# Redesigning a minibinder against a Micrococcales heme-degrading domain-containing protein

Target sequence, possibly one domain of the full protein: MTILDAPDLLATLTEQDQRLRFTQFEHDDALAVGARIIELARSRTQTISTAVWLGEQLVFQAALAGTSADNDGWMNRKAATVRRFDTSSLGIMKRMEAYGITDVASARMVDPMLYAFNGGAVPIRIGATQVGVVVASGVNDFVEHDLVVEVLDEHLRA

Starting binder sequence: RGNEKFKTKEELIEAAEPILEDYRAALRAGDALASFDAYGEAFLLRVNNPLISIEEFQELADEFV

Co-folded model of the target and the binder:
Amino acid sequence: MTILDAPDLLATLTEQDQRLRFTQFEHDDALAVGARIIELARSRTQTISTAVWLGEQLVFQAALAGTSADNDGWMNRKAATVRRFDTSSLGIMKRMEAYGITDVASARMVDPMLYAFNGGAVPIRIGATQVGVVVASGVNDFVEHDLVVEVLDEHLRA
Amino acid sequence: RGNEKFKTKEELIEAAEPILEDYRAALRAGDALASFDAYGEAFLLRVNNPLISIEEFQELADEFV
Repeated sequence: MTILDAPDLLATLTEQDQRLRFTQFEHDDALAVGARIIELARSRTQTISTAVWLGEQLVFQAALAGTSADNDGWMNRKAATVRRFDTSSLGIMKRMEAYGITDVASARMVDPMLYAFNGGAVPIRIGATQVGVVVASGVNDFVEHDLVVEVLDEHLRA
Repeated sequence: RGNEKFKTKEELIEAAEPILEDYRAALRAGDALASFDAYGEAFLLRVNNPLISIEEFQELADEFV
């Protein structure tokens, strides 16, 4: 595998980073986004937990039946990745693949007890500035990422 | 880049050094994503040319950090 095998998805993820930018985003927006994620996940029988932070404040958290506190741990580690690297956790995961990194600990890049390089967390931005994070956990990484992005896209148009 | 083939450990280290300098510069600037990408690119050179151990690679990357 070469780094070139990743550019189309990474190009898409980079486009999302540029497009998913609000002019304002406050507590009521975080509550609406979180509620909509749960509504869609229920309608699609997607067993997920979700969380929305503004800065370090947990504004919204919900967990559908079938999830557990293990999902909370995943959400915290995915959010940490987004805060540190200022891109989606799927974007970091795809970078790992492009570089041939199969194990975070063996590469010594980050503490795997603090960071997860798995999809499902996406920055909330006002302009270019990251002001929060939206996360889903409990199903496939791409499904989680797409659910979060779909809701953010929908909210941006509203 | 990353796909280059080298015959000696010295050739690998010479190729990796400018990339690792970008990594160190990104660390000094506090640019986490740039440092991640530079480290990853250098790591890929070692993956494709396993002429040094992962431990030796990490020591080279940690120089001046």

The site on this heme-degrading domain-containing protein combines helical residues, including F85, I92, R95 and Y99, with loops around G100 and M109. The 65-residue binder meets it mainly through helix 2. Residues numbered 84 and above belong to the target, and all replacements are in the binder.

Every structure and outcome here reflects how a prediction model sees the interface, not a laboratory measurement. Each step starts from the best design so far, called the parent sequence.

## Step 1: L to M at position 33, F to K at position 36

With M33 and K36, predicted binding is greatly reduced, and the binder cannot be placed reliably. In the parent sequence, F36 on helix 2 sits among target F85, I92, R95, Y99, M109 and F117. Putting a charge in this largely hydrophobic pocket is a likely cause, although position 33 changes too.

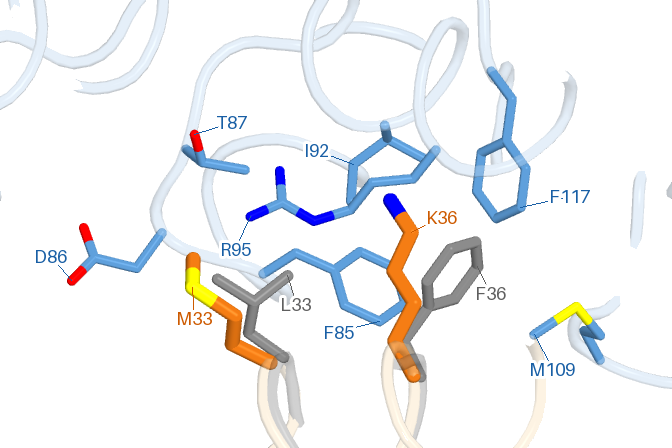
Replacements K36 and M33 overlaid on the parent pose near target F85, I92 and R95, with old side chains gray, new ones orange and target residues blue. Dashes in these pictures mark polar contacts in a single prediction; the discussion ignores those that don't recur across predictions.

## Step 2: L to F at position 33, F to H at position 43

This pair is predicted to be harmful. F33 keeps leucine's contacts with target T87 and R95 and adds I92. Further along helix 2, H43 hydrogen-bonds to the Y99 backbone but gives up G100 and A107. The new contacts may not repay the lost packing.

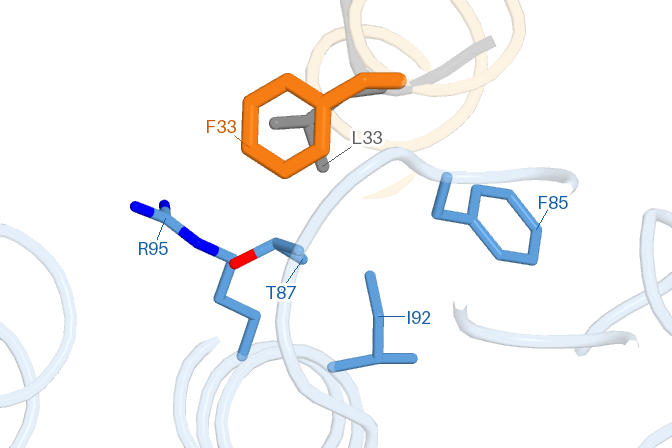
L to F at position 33, beside target T87, I92 and R95.

## Step 3: E to P at position 41

Proline here reduces predicted binding. It rests against target Y99, which glutamate only grazes, while binder D37 stops packing against that ring. Proline lacks a backbone NH and probably strains helix 2.

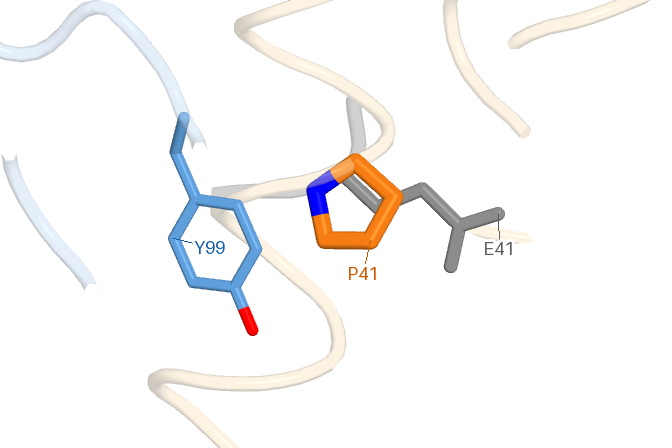
E to P at position 41, beside target Y99.

## Step 4: A to N at position 32

The replacement is predicted to be helpful, and N32 enters the parent sequence. Like alanine, it lies against target R84 and F85, but its amide also hydrogen-bonds to the R84 backbone. Adding a polar anchor to helix 2 without sacrificing packing plausibly explains the gain.

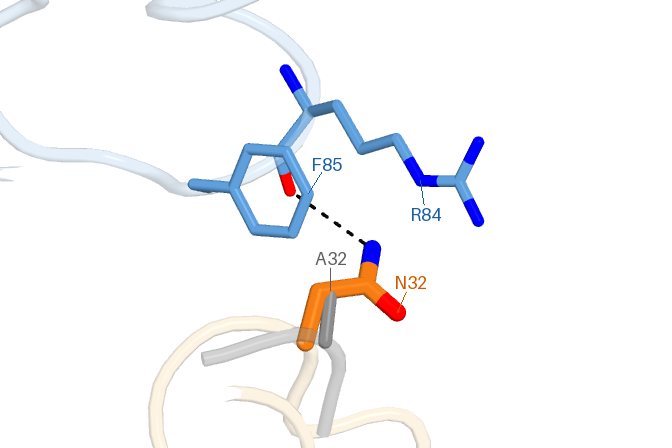
A to N at position 32, with target R84 and F85.

## Step 5: F to Y at position 36, L to M at position 44

Predicted binding is sharply reduced with Y36 and M44. Tyrosine keeps the pocket contacts and adds a hydrogen bond to the target M96 backbone. M44 still touches target Y99, though D37 loses its packing there. These small shifts hardly explain the drop; burying a hydroxyl may cost more than its bond returns.

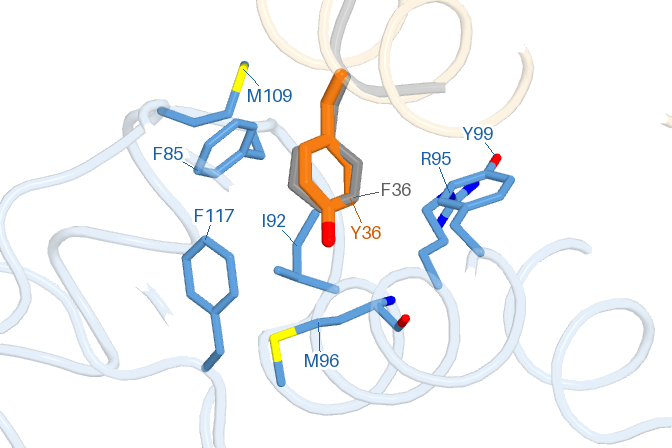
F to Y at position 36, among target F85, I92, M96 and M109.

## Step 6: G to M at position 40, L to Y at position 44

These two larger residues are predicted to be harmful. M40 reaches target Y99, I101, A107 and M109, where glycine makes little contact, and Y44 stays on Y99. However, binder F36 and D37 both lose Y99, including D37's hydrogen bond. The added bulk may displace better interactions.

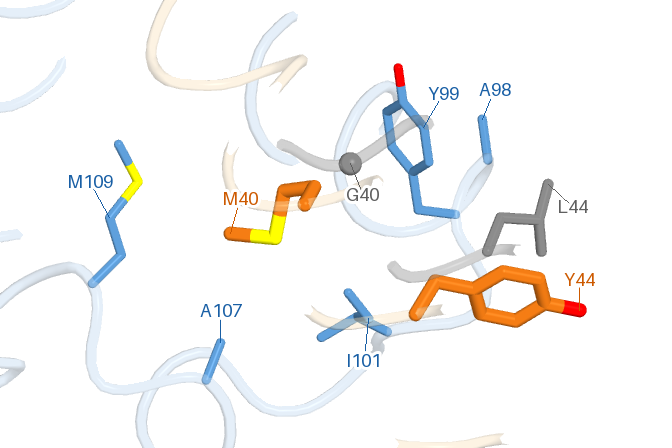
Replacements M40 and Y44, near target Y99, I101 and M109.

## Step 7: N to D at position 32, F to V at position 36

Together, D32 and V36 are predicted to be very harmful, and no dependable binding arrangement emerges. Aspartate lacks the amide donor that N32 can offer the target R84 backbone, and valine probably underfills the pocket. Either could be responsible.

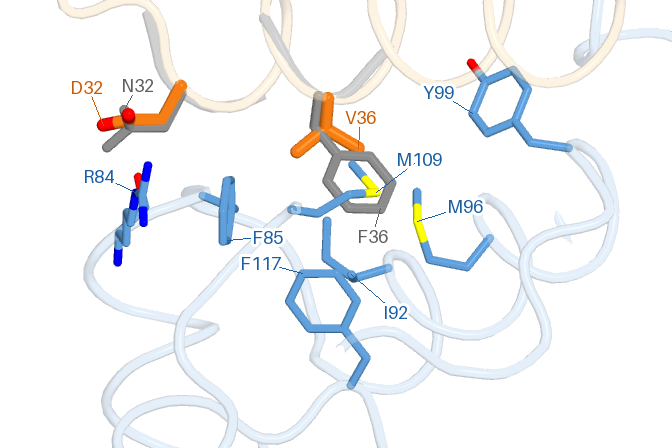
Replacements D32 and V36, near target R84, F85 and I92.

## Step 8: L to V at position 33

Valine alone greatly reduces predicted binding and leaves the binder's placement uncertain. L33 lies against target T87 and R95. Valine is shorter, branches at the beta carbon and suits helices less well, so hydrophobicity alone appears insufficient here.

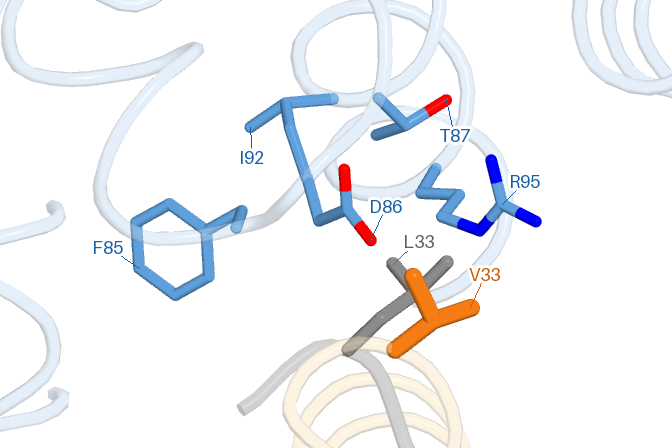
L to V at position 33, near target F85, T87 and R95.

## Step 9: L to M at position 33, Q to E at position 58

Predicted binding is reduced by this pair. M33 adds target F85 and I92 to leucine's contacts. On helix 3, E58 stays against target R108 but loses glutamine's hydrogen bond to the S106 backbone, a possible cost of removing the amide. Because M33 permits a defined complex here, K36 looks like the larger problem in step 1.

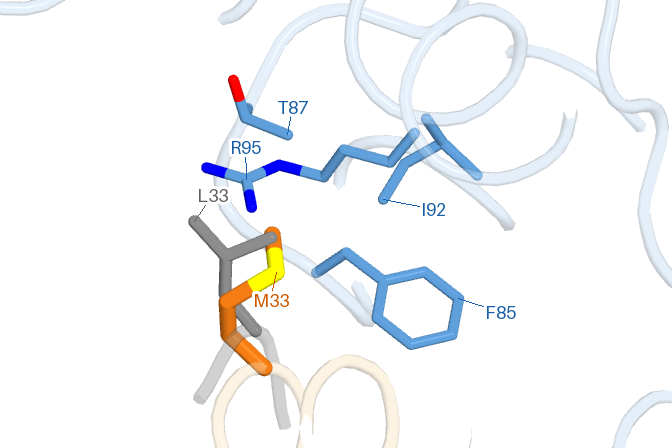
L to M at position 33, with target F85, T87, I92 and R95.

## Step 10: L to D at position 33, F to N at position 36

These polar replacements are predicted to be severely harmful. The model finds no convincing complex, plausibly because both short side chains leave the hydrophobic surface around target F85 and I92 poorly covered.

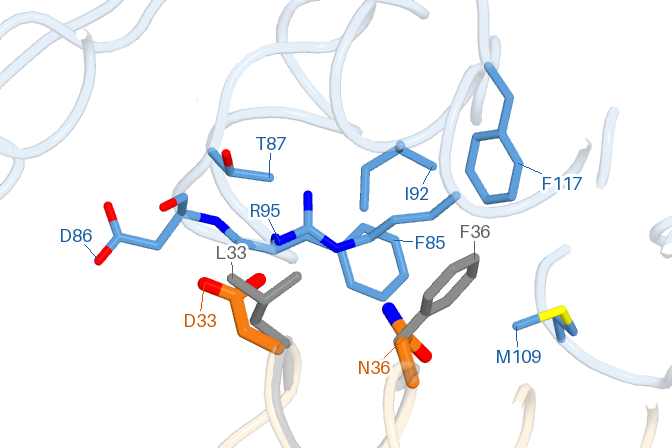
Replacements D33 and N36 overlaid on the parent pose, near target F85, I92 and R95.

## Step 11: L to H at position 33, L to A at position 44

With H33 and A44, predicted binding is greatly reduced, and the docking is too uncertain to read contacts. Histidine brings polarity to the position facing target T87 and R95, while alanine removes most of the side chain that meets Y99. Both may contribute.

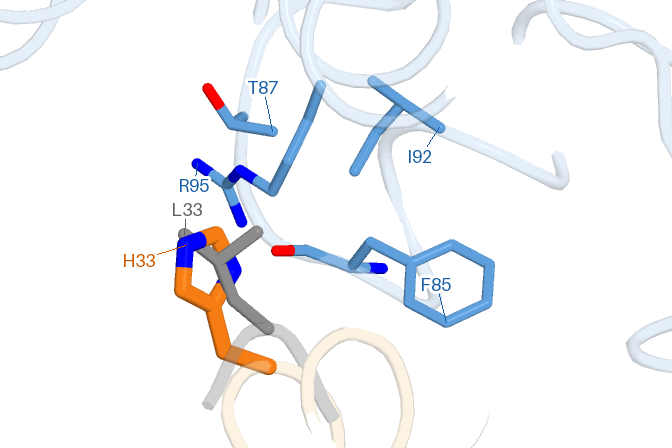
L to H at position 33, near target T87 and R95.

## Step 12: D to N at position 62

The replacement is predicted to be harmless but offers no clear gain, so the parent sequence keeps D62. Neither side chain holds a steady target contact from helix 3 at this stage, which fits the outcome.

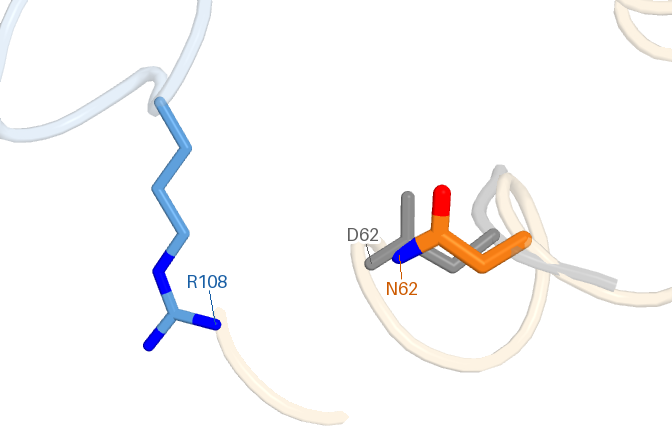
D to N at position 62, with target R108.

## Step 13: F to V at position 43, Q to N at position 58

Shortening both side chains reduces predicted binding. V43 keeps target I101 but loses A107. N58 loses the S106 backbone hydrogen bond and only brushes R108. The binder's hold on the target loops seems to loosen at both points.

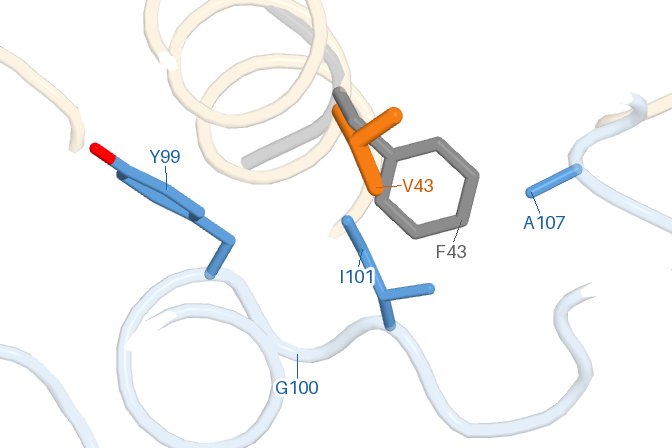
F to V at position 43, near target I101 and A107.

## Step 14: L to W at position 33, F to E at position 43

The combination is predicted to be very harmful, with no trustworthy placement. Tryptophan may be too large beside target T87 and R95, and glutamate puts a charge where phenylalanine covers nonpolar I101 and A107.

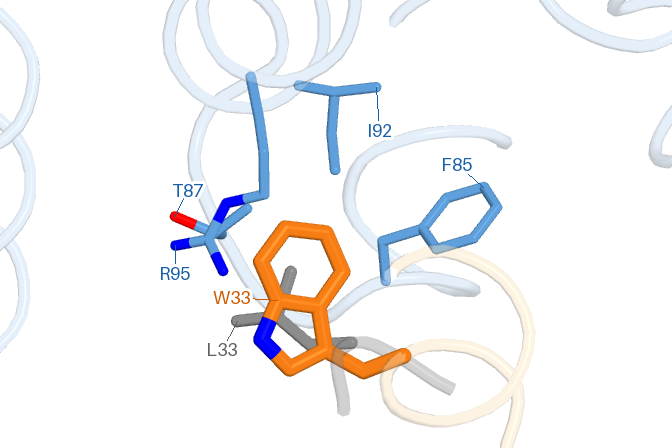
L to W at position 33, near target T87, I92 and R95.

## Step 15: V to K at position 47, Q to N at position 58

Predicted binding is improved, and both replacements carry forward. V47 on helix 2 scarcely reaches target Y99 and G100, whereas the longer lysine touches G100 and hydrogen-bonds to its backbone. Unlike in step 13, N58 preserves the S106 bond and R108 packing.

Elsewhere, binder Y39 shifts its hydrogen bond from the A107 backbone to that of R108 and leaves M109, while F36 trades F117 for M96 and V110. The lysine's bond is a plausible source of the gain, but neither replacement is tested alone.

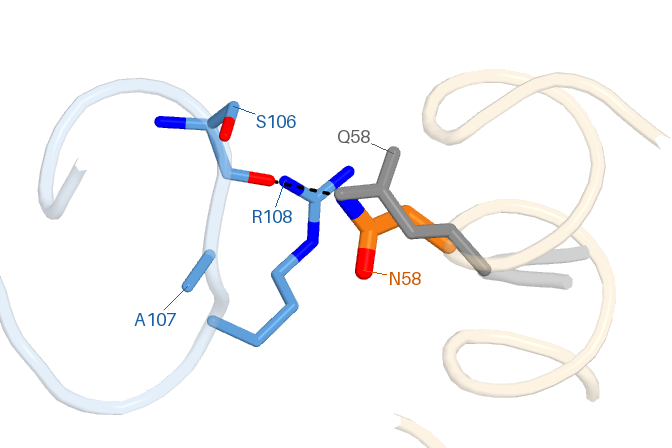
Q to N at position 58, beside target S106, A107 and R108.

## Step 16: N to P at position 32, F to I at position 36

P32 with I36 strongly reduces predicted binding. Proline stays against target R84 and F85 but forfeits the backbone hydrogen bond. Isoleucine keeps part of the pocket while losing R95, Y99 and V110, suggesting that it cannot span the space a phenyl ring fills.

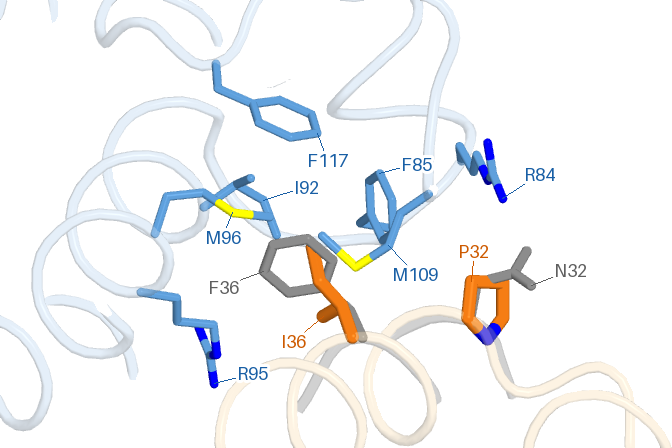
Replacements P32 and I36, among target R84, F85, I92 and M109.

## Step 17: L to N at position 44, D to M at position 62

These replacements are predicted to be harmful. In the current parent sequence, D62 forms a salt bridge with target R108, which methionine exchanges for simple packing. N44 still meets target Y99 but offers its ring a more polar surface. Either change could account for the loss.

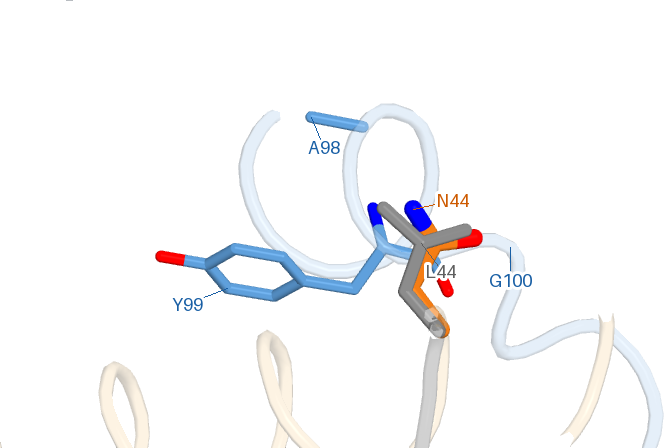
L to N at position 44, near target A98, Y99 and G100.

## Step 18: E to K at position 4, S to A at position 35

The pair is predicted to be helpful and joins the parent sequence. A35 settles against target M109, which serine only skims. Binder L27 and N32 also gain M109, and F36 gains I101. Alanine may help by stabilizing helix 2 and presenting a nonpolar surface. Loop position 4 has no stable target contact before or after, though an indirect effect remains possible.

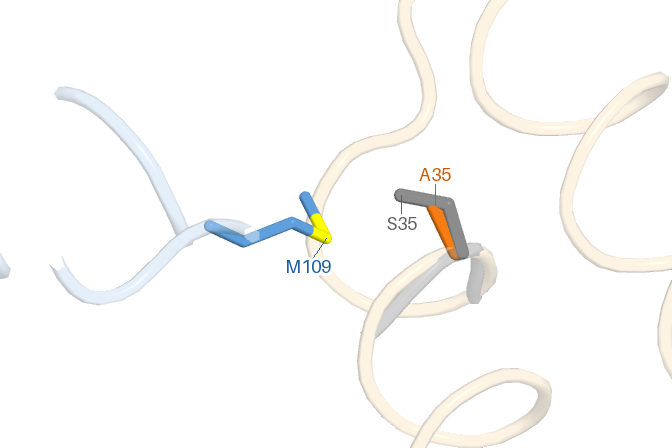
S to A at position 35, beside target M109.

## Step 19: L to P at position 27, Y to I at position 39

Predicted binding is greatly reduced with P27 and I39. Proline loses leucine's contact with target M109 and may distort helix 1. I39 touches M109 but gives up tyrosine's packing with A107 and R108 and its backbone hydrogen bond. Binder N32 and F36 also shed contacts, suggesting a wider disturbance.

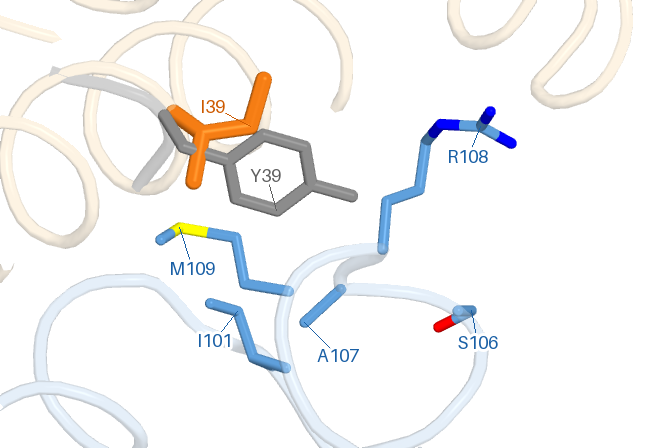
Y to I at position 39, near target A107, R108 and M109.

## The final design and what the target favors

The best design comes from step 18: RGNKKFKTKEELIEAAEPILEDYRAALRAGDNLAAFDAYGEAFLLRKNNPLISIEEFNELADEFV

It carries the replacements K4, N32, A35, K47 and N58. Its predicted binding is greatly improved over the start, and its interface is modelled with confidence.

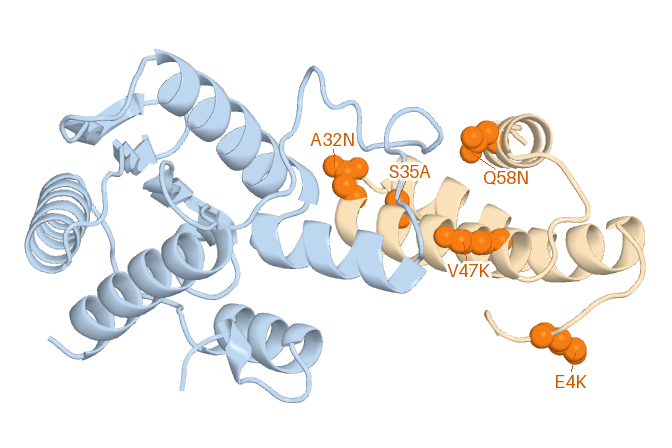
The final complex, with the target pale blue, the binder pale orange and side chains that differ from the start as orange spheres.

The predictions favor a hydrophobic center, with binder F36 in the pocket formed by target F85, I92, M96 and M109, and L33 beside it. Every variant at either position fares worse, although only V33 is tested alone. Around this center, binder Y23, L27 and the small A35 cover target M109, while the larger nonpolar F43 and L44 cover Y99 to I101.

At the rim, the predictions favor side chains that hydrogen-bond to the target backbone: N32 to R84, Y39 to R108, K47 to G100 and N58 to S106. Acidic D37 and D62 pair with target R95 and R108, and D37 also bonds to Y99.

The predictions argue against polar or smaller residues in the center, proline in the helices, and extra bulk around target Y99. Added contacts alone do not ensure better predicted binding, particularly when they come at the expense of existing packing or hydrogen bonds.